A nanobody against a small helical phage protein

A phenylalanine on the first helix of the target offers its ring to the binder, beside a second phenylalanine and a run of charged residues farther along the chain. The target is a phage protein from Enterobacterales, possibly one domain of it, and the binder is a nanobody.

Target sequence: MTPIQFIEKNVISELVKQGFDNTVARISADRAVDHYRRSASASAKGKMFDDCLCIAKAWAKKYQKNKVLM

Starting nanobody: QVQLVESGGGSVQAGGSLRLSCAASGSTSSISVVGWFRQAPGKEREGVAALFRKSRFTYYANSVKGRFTVSLDNAKNTVYLQMNSLKPEDTALYYCAATSDGGHYPFDESQYDYWGQGTQVTVSA

A model of the two together, with the target as the first chain:
Amino acid sequence: MTPIQFIEKNVISELVKQGFDNTVARISADRAVDHYRRSASASAKGKMFDDCLCIAKAWAKKYQKNKVLM
Amino acid sequence: QVQLVESGGGSVQAGGSLRLSCAASGSTSSISVVGWFRQAPGKEREGVAALFRKSRFTYYANSVKGRFTVSLDNAKNTVYLQMNSLKPEDTALYYCAATSDGGHYPFDESQYDYWGQGTQVTVSA
Repeated sequence: MTPIQFIEKNVISELVKQGFDNTVARISADRAVDHYRRSASASAKGKMFDDCLCIAKAWAKKYQKNKVLM
Repeated sequence: QVQLVESGGGSVQAGGSLRLSCAASGSTSSISVVGWFRQAPGKEREGVAALFRKSRFTYYANSVKGRFTVSLDNAKNTVYLQMNSLKPEDTALYYCAATSDGGHYPFDESQYDYWGQGTQVTVSA
């Protein structure tokens, strides 16, 4: 399993478990994956599940509250 | 510098329970992920469970989902693996491992800087 595959699958699953709509979770996970891809080329650094989950959750709170921003 | 010491292994009949402990000492505030791994005789070591300290996200191998639970006691710097409904197939040497780099796929052994010496779990039919 690649880092991107792990992050995408488990961020979506965790956000849904926390009560976010499935569509919100998927779009928010896409934001986290974008963050992961834009991180500097330090192959092991800054590309962490915890950072991605944190970023995705911040987006998910925003989108869940105001769906028009999606 | 981090030292990890596993304990709680032993022998149990199928259907029984055991609780493993992974006590961390040293510079433990930097630990970001703790993983549990196991190695059965003649097999490669495999990931069992992991805990991400910041988010408290837990991840499990399919073979142990619903039977094993990983938890953290921050005050004691100890991670536990509660193993219920044990099967003979769970017989293995169990290791805890830790990293400070934040982690990605938690069953990638190469990300773990610190390893315990292992504790034996034996499950008889």

All structures and outcomes here are computed, with each effect judged by comparing predicted interfaces, and nothing is measured. Numbering runs sequentially along each chain and follows no antibody scheme. Edits are always to the binder, and each round starts from the current lead, at first the starting design.

Round 1 makes Y105M in CDR3, where the tyrosine lies against the target's M1 and F6. With this edit, the complex is predicted to form about as readily, and the lead stays. Methionine keeps target F6 and trades M1 for P3, while binder F52 loses touch with F6. A flexible hydrophobic chain apparently serves as well as a ring here.

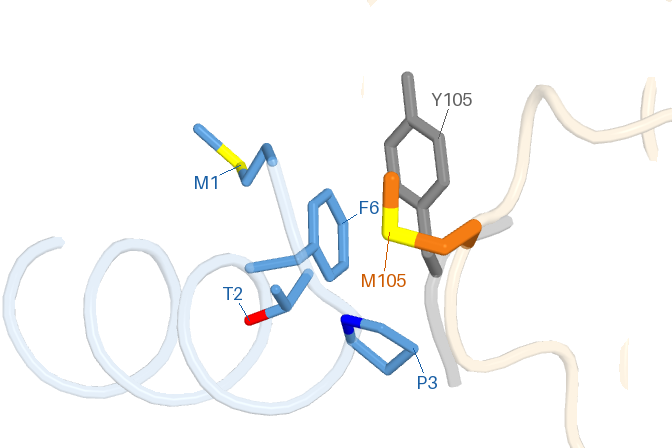
Y105M near target M1, T2, P3 and F6, with the old side chain gray, the new one orange and the target's residues blue. Each close-up shows one of several predicted models, with close polar atoms joined by dashes; the description keeps to bonds found in a majority of the models.

Round 2 combines Y105M with D101N, in CDR3, where the aspartate only grazes target A44. Computationally, the pair binds less well than the current lead and is dropped. The model cannot place it reliably. Since Y105M alone is neutral, suspicion falls on D101N in this setting, though so faint a contact explains little.

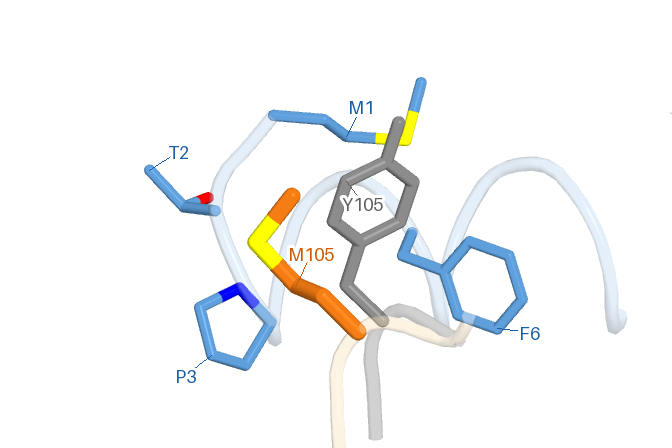
Y105M laid onto the earlier pose, near target M1, T2, P3 and F6.

Round 3 makes F52V, G102S, H104R and Y105Q. F52, in CDR2, rests on target F6, F49 and D50; in CDR3, G102 brushes M48, H104 meets P3, and Y105 covers M1 and F6. These edits decrease predicted affinity and leave no dependable pose. Shrinking one ring and adding polar groups may suit this greasy surface poorly, but no edit is isolated.

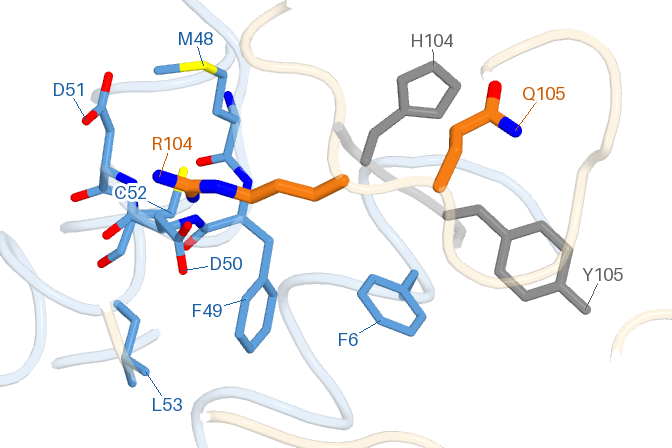
H104R and Y105Q laid onto the earlier pose, with target F6 and M48 through L53.

Round 4 tries F57L in CDR2, whose ring lies across target N10, E14 and F49. The variant is predicted to bind less tightly than the current lead, and its placement is uncertain. Leucine is also hydrophobic, so the size and flat shape of phenylalanine probably matter.

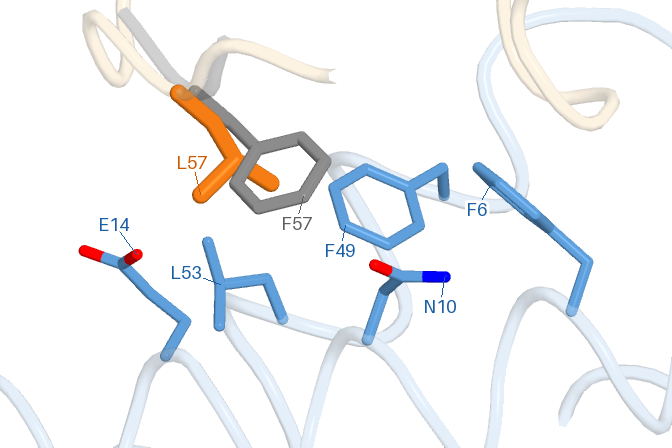
F57L near target F6, N10, E14, F49 and L53.

Round 5 makes F52Y, G102E, G103A and Y105N. Besides the contacts of F52, G102 and Y105 already described, binder G103 has a backbone hydrogen bond to the backbone of target F49. The prediction comes out worse, with no settled pose. Replacing both glycines could hinder the loop's close approach, although the other edits may be responsible.

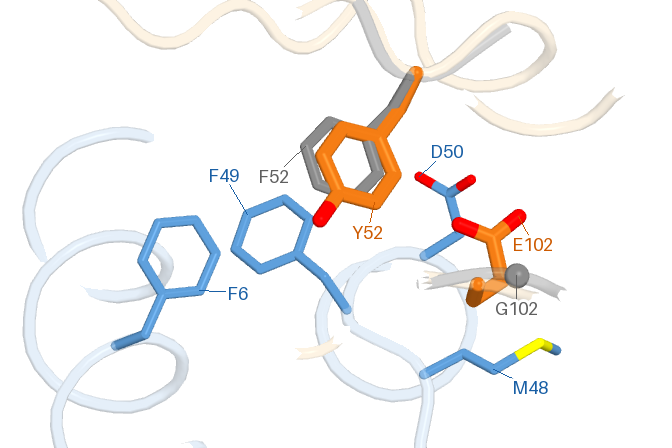
F52Y and G102E laid onto the earlier pose, near target F6, M48, F49 and D50.

Round 6 combines F57L, Y59S, D101Q and Y105F. Y59, in CDR2, leans on target F6 and N10; the others touch the target as before, F57 at N10, E14 and F49, D101 faintly at A44, and Y105 at M1 and F6. The complex is expected to form less readily and cannot be modelled with confidence. F57L is costly by itself, so we learn little about its companions.

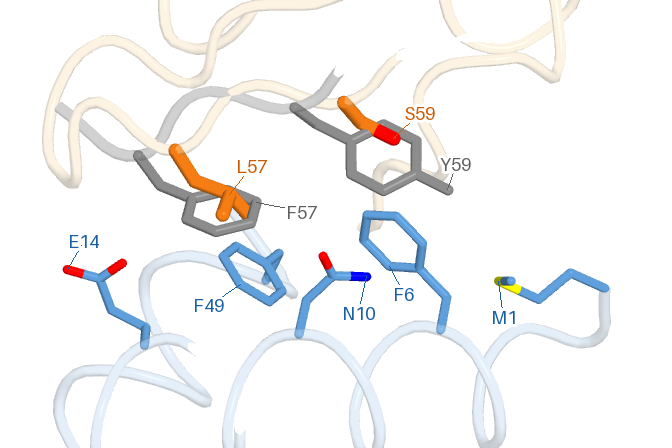
F57L and Y59S near target M1, F6, N10, E14 and F49.

Round 7 makes S32H, Y59L, H104F and Y105M. S32, in CDR1, scarcely reaches target D50, while Y59 touches F6 and N10, H104 touches P3, and Y105 touches M1 and F6. Computationally, this binder compares favorably with the current lead and replaces it, carrying all four edits forward.

The new F104 nestles among target P3, I7, Y36, K47, M48 and F49. H32 meets target M48, L59 keeps F6 but loses N10, and M105 only skims M1. Binder K54 gains a backbone hydrogen bond to target D50, and binder G102 one to target F49. Filling a largely hydrophobic hollow with F104 is a plausible reason for the gain, though this round cannot divide the credit.

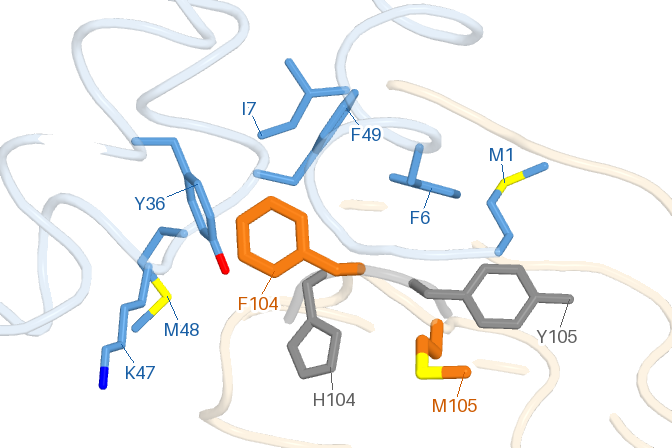
H104F and Y105M near target M1, F6, I7, Y36, K47, M48 and F49.

Round 8 pairs G102A with F104L, altering the glycine bonded to target F49 and the ring in the hollow. Predicted affinity falls sharply, and no reliable pose remains. Leucine may underfill the hollow, or alanine may disturb the loop's backbone.

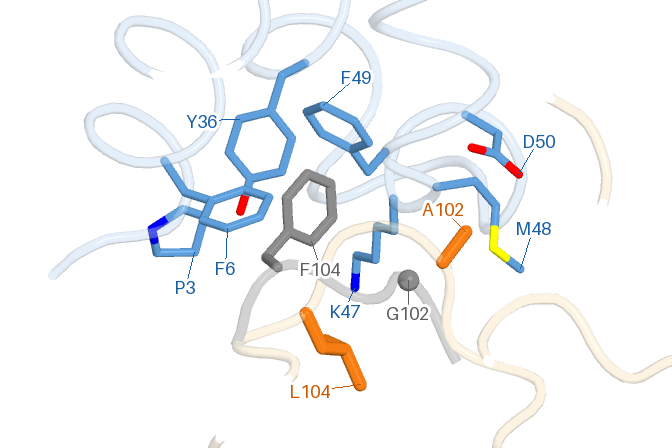
F104L and G102A laid onto the earlier pose, near target P3, F6, Y36 and K47 through D50.

Round 9 tries F57W, where the ring now touches target L53 as well as N10, E14 and F49. The variant is predicted to bind far less tightly, with its position unresolved. As both leucine and tryptophan lose ground, this spot seems to fit phenylalanine closely.

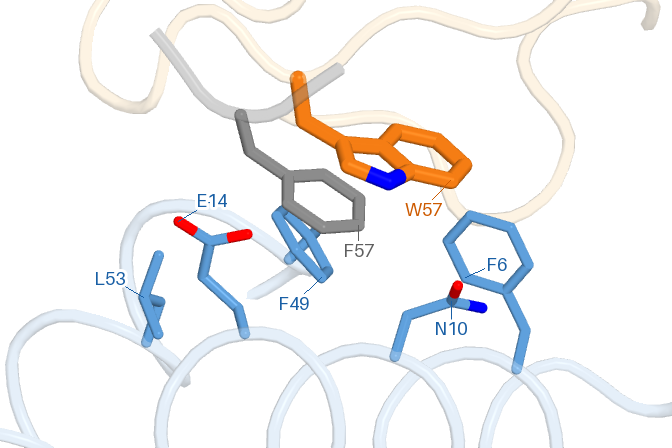
F57W near target F6, N10, E14, F49 and L53.

Round 10 makes L59M and S100R. L59 sits on target F6, and S100, in CDR3, has glancing contact with M48. The computed result is far worse, without a trustworthy pose. A long, charged arginine may crowd the loop, but the methionine is not tested separately.

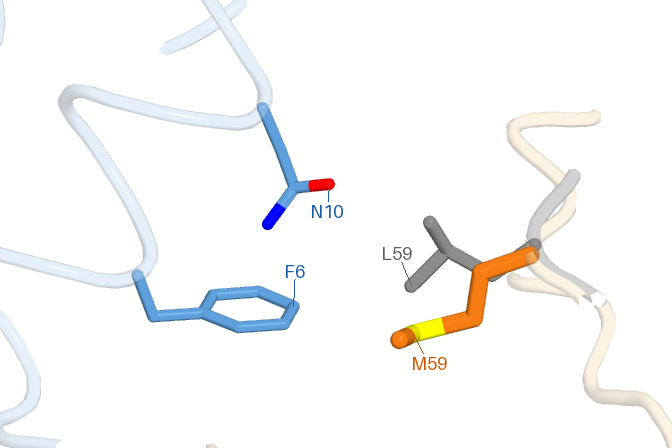
L59M beside target F6 and N10.

Round 11 tries P106L, at a CDR3 proline that presses on target F6. The complex is predicted to form much less readily, and the model finds no firm placement. Proline restricts the backbone, so it may hold the loop in shape as well as supply a contact.

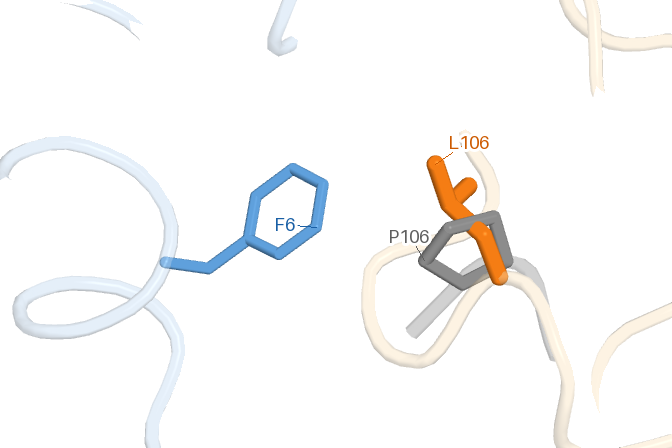
P106L laid onto the earlier pose, beside target F6.

Round 12 makes F104H, returning the original histidine to the hollow lined by target P3, I7, Y36, K47, M48 and F49. Computationally, it binds far less well than the current lead, with no convincing pose. This isolates position 104: a nonpolar ring appears to suit the hollow much better than a smaller, polar one.

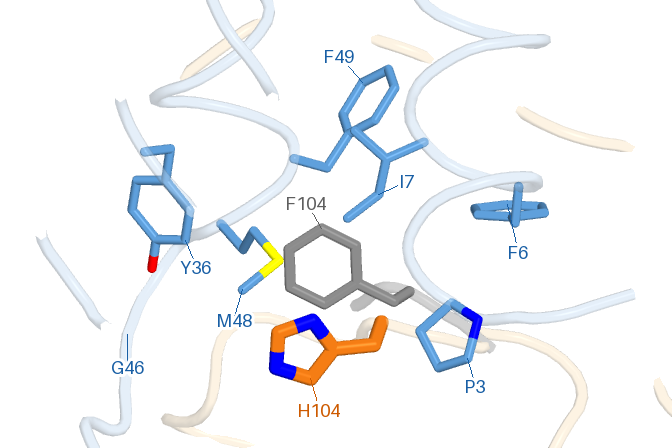
F104H among target P3, F6, I7, Y36, G46, M48 and F49.

Round 13 pairs G102I with P106A, replacing the glycine bonded to target F49 and the proline on target F6. The edits greatly decrease predicted affinity and leave the pose in doubt. Either could reshape CDR3, in keeping with earlier losses involving these positions.

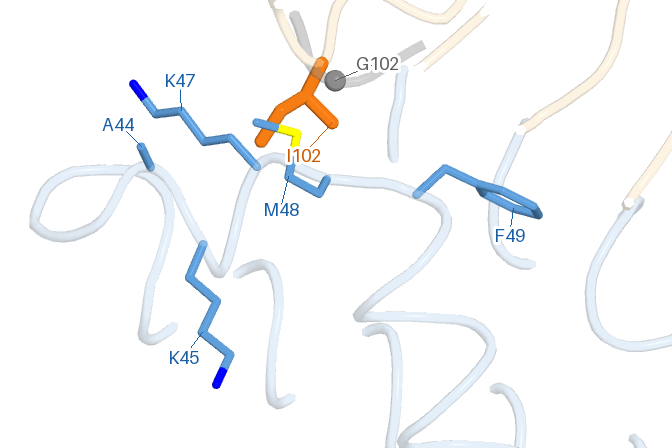
G102I laid onto the earlier pose, near target A44, K45, K47, M48 and F49.

Round 14 tries K54D in CDR2. The lysine forms a salt bridge with target D51, and both lies against D50 and bonds to it through the backbone. The variant is predicted to bind more tightly and becomes the current lead.

The aspartate forms a salt bridge with target K47 instead, although it sits near the like charge of D50. Binder S55 adds packing and a backbone hydrogen bond to target D50, while binder F52 loses D50 and G102 loses its bond to F49. Where the target offers both charges, switching partners can evidently outweigh some repulsion.

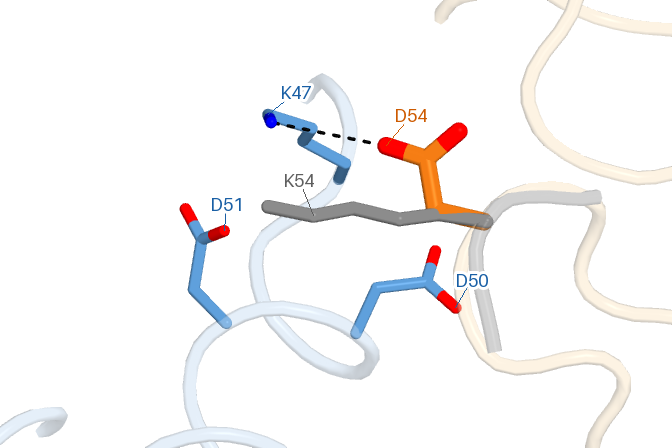
K54D near target K47, D50 and D51.

Round 15 combines F52V with D54N. F52 rests on target F6 and F49, and D54 pairs with K47. The prediction is far worse, and no pose is secure. Losing the ring, the salt bridge or both could account for it.

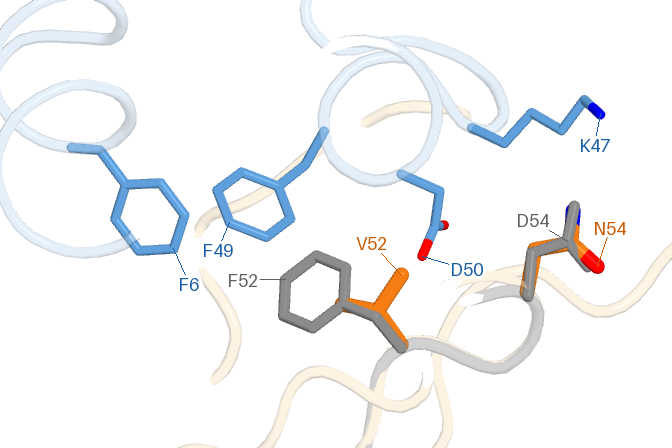
D54N and F52V laid onto the earlier pose, near target F6, K47, F49 and D50.

Round 16 makes H32Y, S55T, L59Y and P106A. H32 now lies against target G46 and K47, S55 hydrogen-bonds to D50, and L59 and P106 both touch F6. The complex is expected to form far less readily, with no clear placement. Losing the proline is one candidate cause, but the edits cannot be separated.

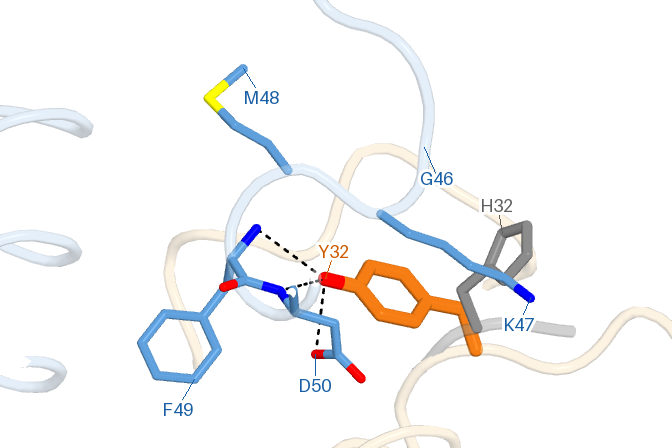
H32Y near target G46 through D50.

Round 17 pairs H32N with S55H, changing the residues against target G46 and K47 and at D50. Computationally, the binder falls far behind the current lead and lacks a reliable pose. Histidine may be too bulky to bond as serine does, or asparagine may give up useful packing.

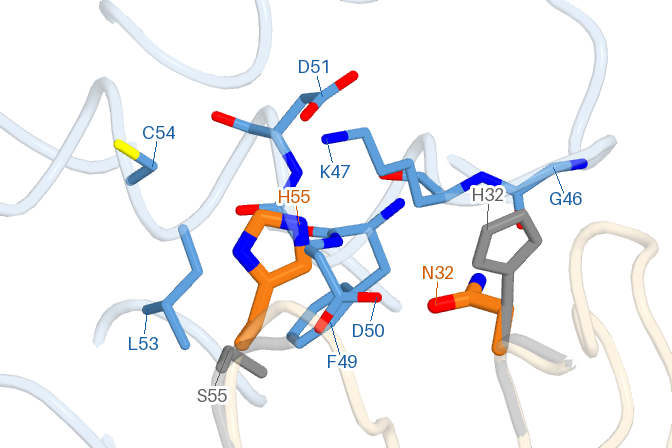
S55H and H32N laid onto the earlier pose, near target G46, K47, F49, D50, D51, L53 and C54.

Round 18 makes L59Y and D101N. L59 touches target F6, and D101 lightly brushes A44, K45 and G46. These edits greatly increase predicted affinity, and both are kept.

The restored tyrosine spans target F6 and N10 again, while N101 only grazes K45. Binder F104 adds target G46 and M105 settles on P3 and F6, though S55 loses its packing on D50. Broader coverage of the first helix may explain the gain, but neither edit earns sole credit. Both appear earlier in losing combinations, so context seems to matter.

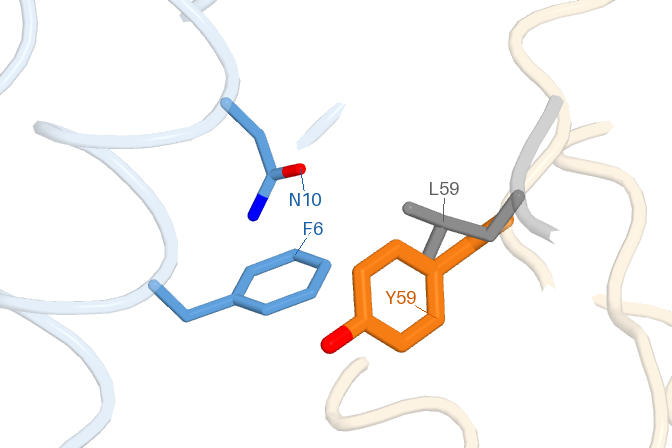
L59Y beside target F6 and N10.

The round 18 design is the best overall. It carries S32H, K54D, D101N, H104F and Y105M, has a confidently modelled interface, and is predicted to bind far better than the start.

Final nanobody: QVQLVESGGGSVQAGGSLRLSCAASGSTSSIHVVGWFRQAPGKEREGVAALFRDSRFTYYANSVKGRFTVSLDNAKNTVYLQMNSLKPEDTALYYCAATSNGGFMPFDESQYDYWGQGTQVTVSA

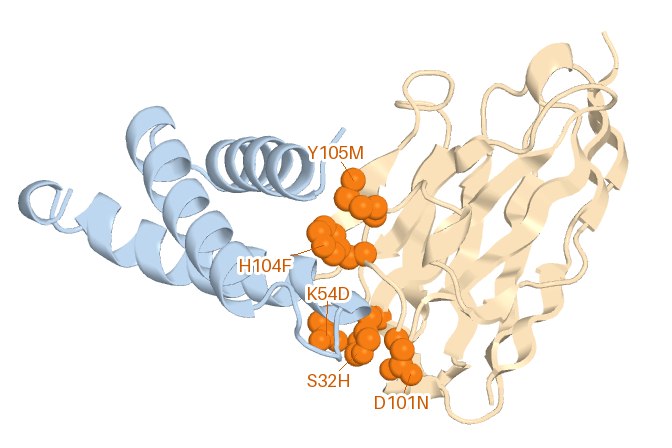
The whole final complex, with the target pale blue, the binder pale orange and side chains that differ from the start as orange spheres.

For this target, the predictions favor hydrophobic cover around its F6 and F49. On the binder, the best-supported choices are phenylalanine at 104 in the hollow, phenylalanine at 57 across target N10, E14 and F49, and proline at 106 against target F6. Binder F52 and Y59 complete the cover, though neither is tested alone, and position 105 accepts methionine or tyrosine in the starting design. At the charged edge, the predictions favor aspartate at 54 facing target K47, and the best design keeps a small hydrogen-bonding serine at 55 for D50 and histidine at 32 against G46 and K47.

They disfavor resizing the ring at 57, returning histidine to 104 and replacing the proline. Shrinking F52 or adding side chains at G102 and G103 also looks risky, although that evidence comes only from combined edits.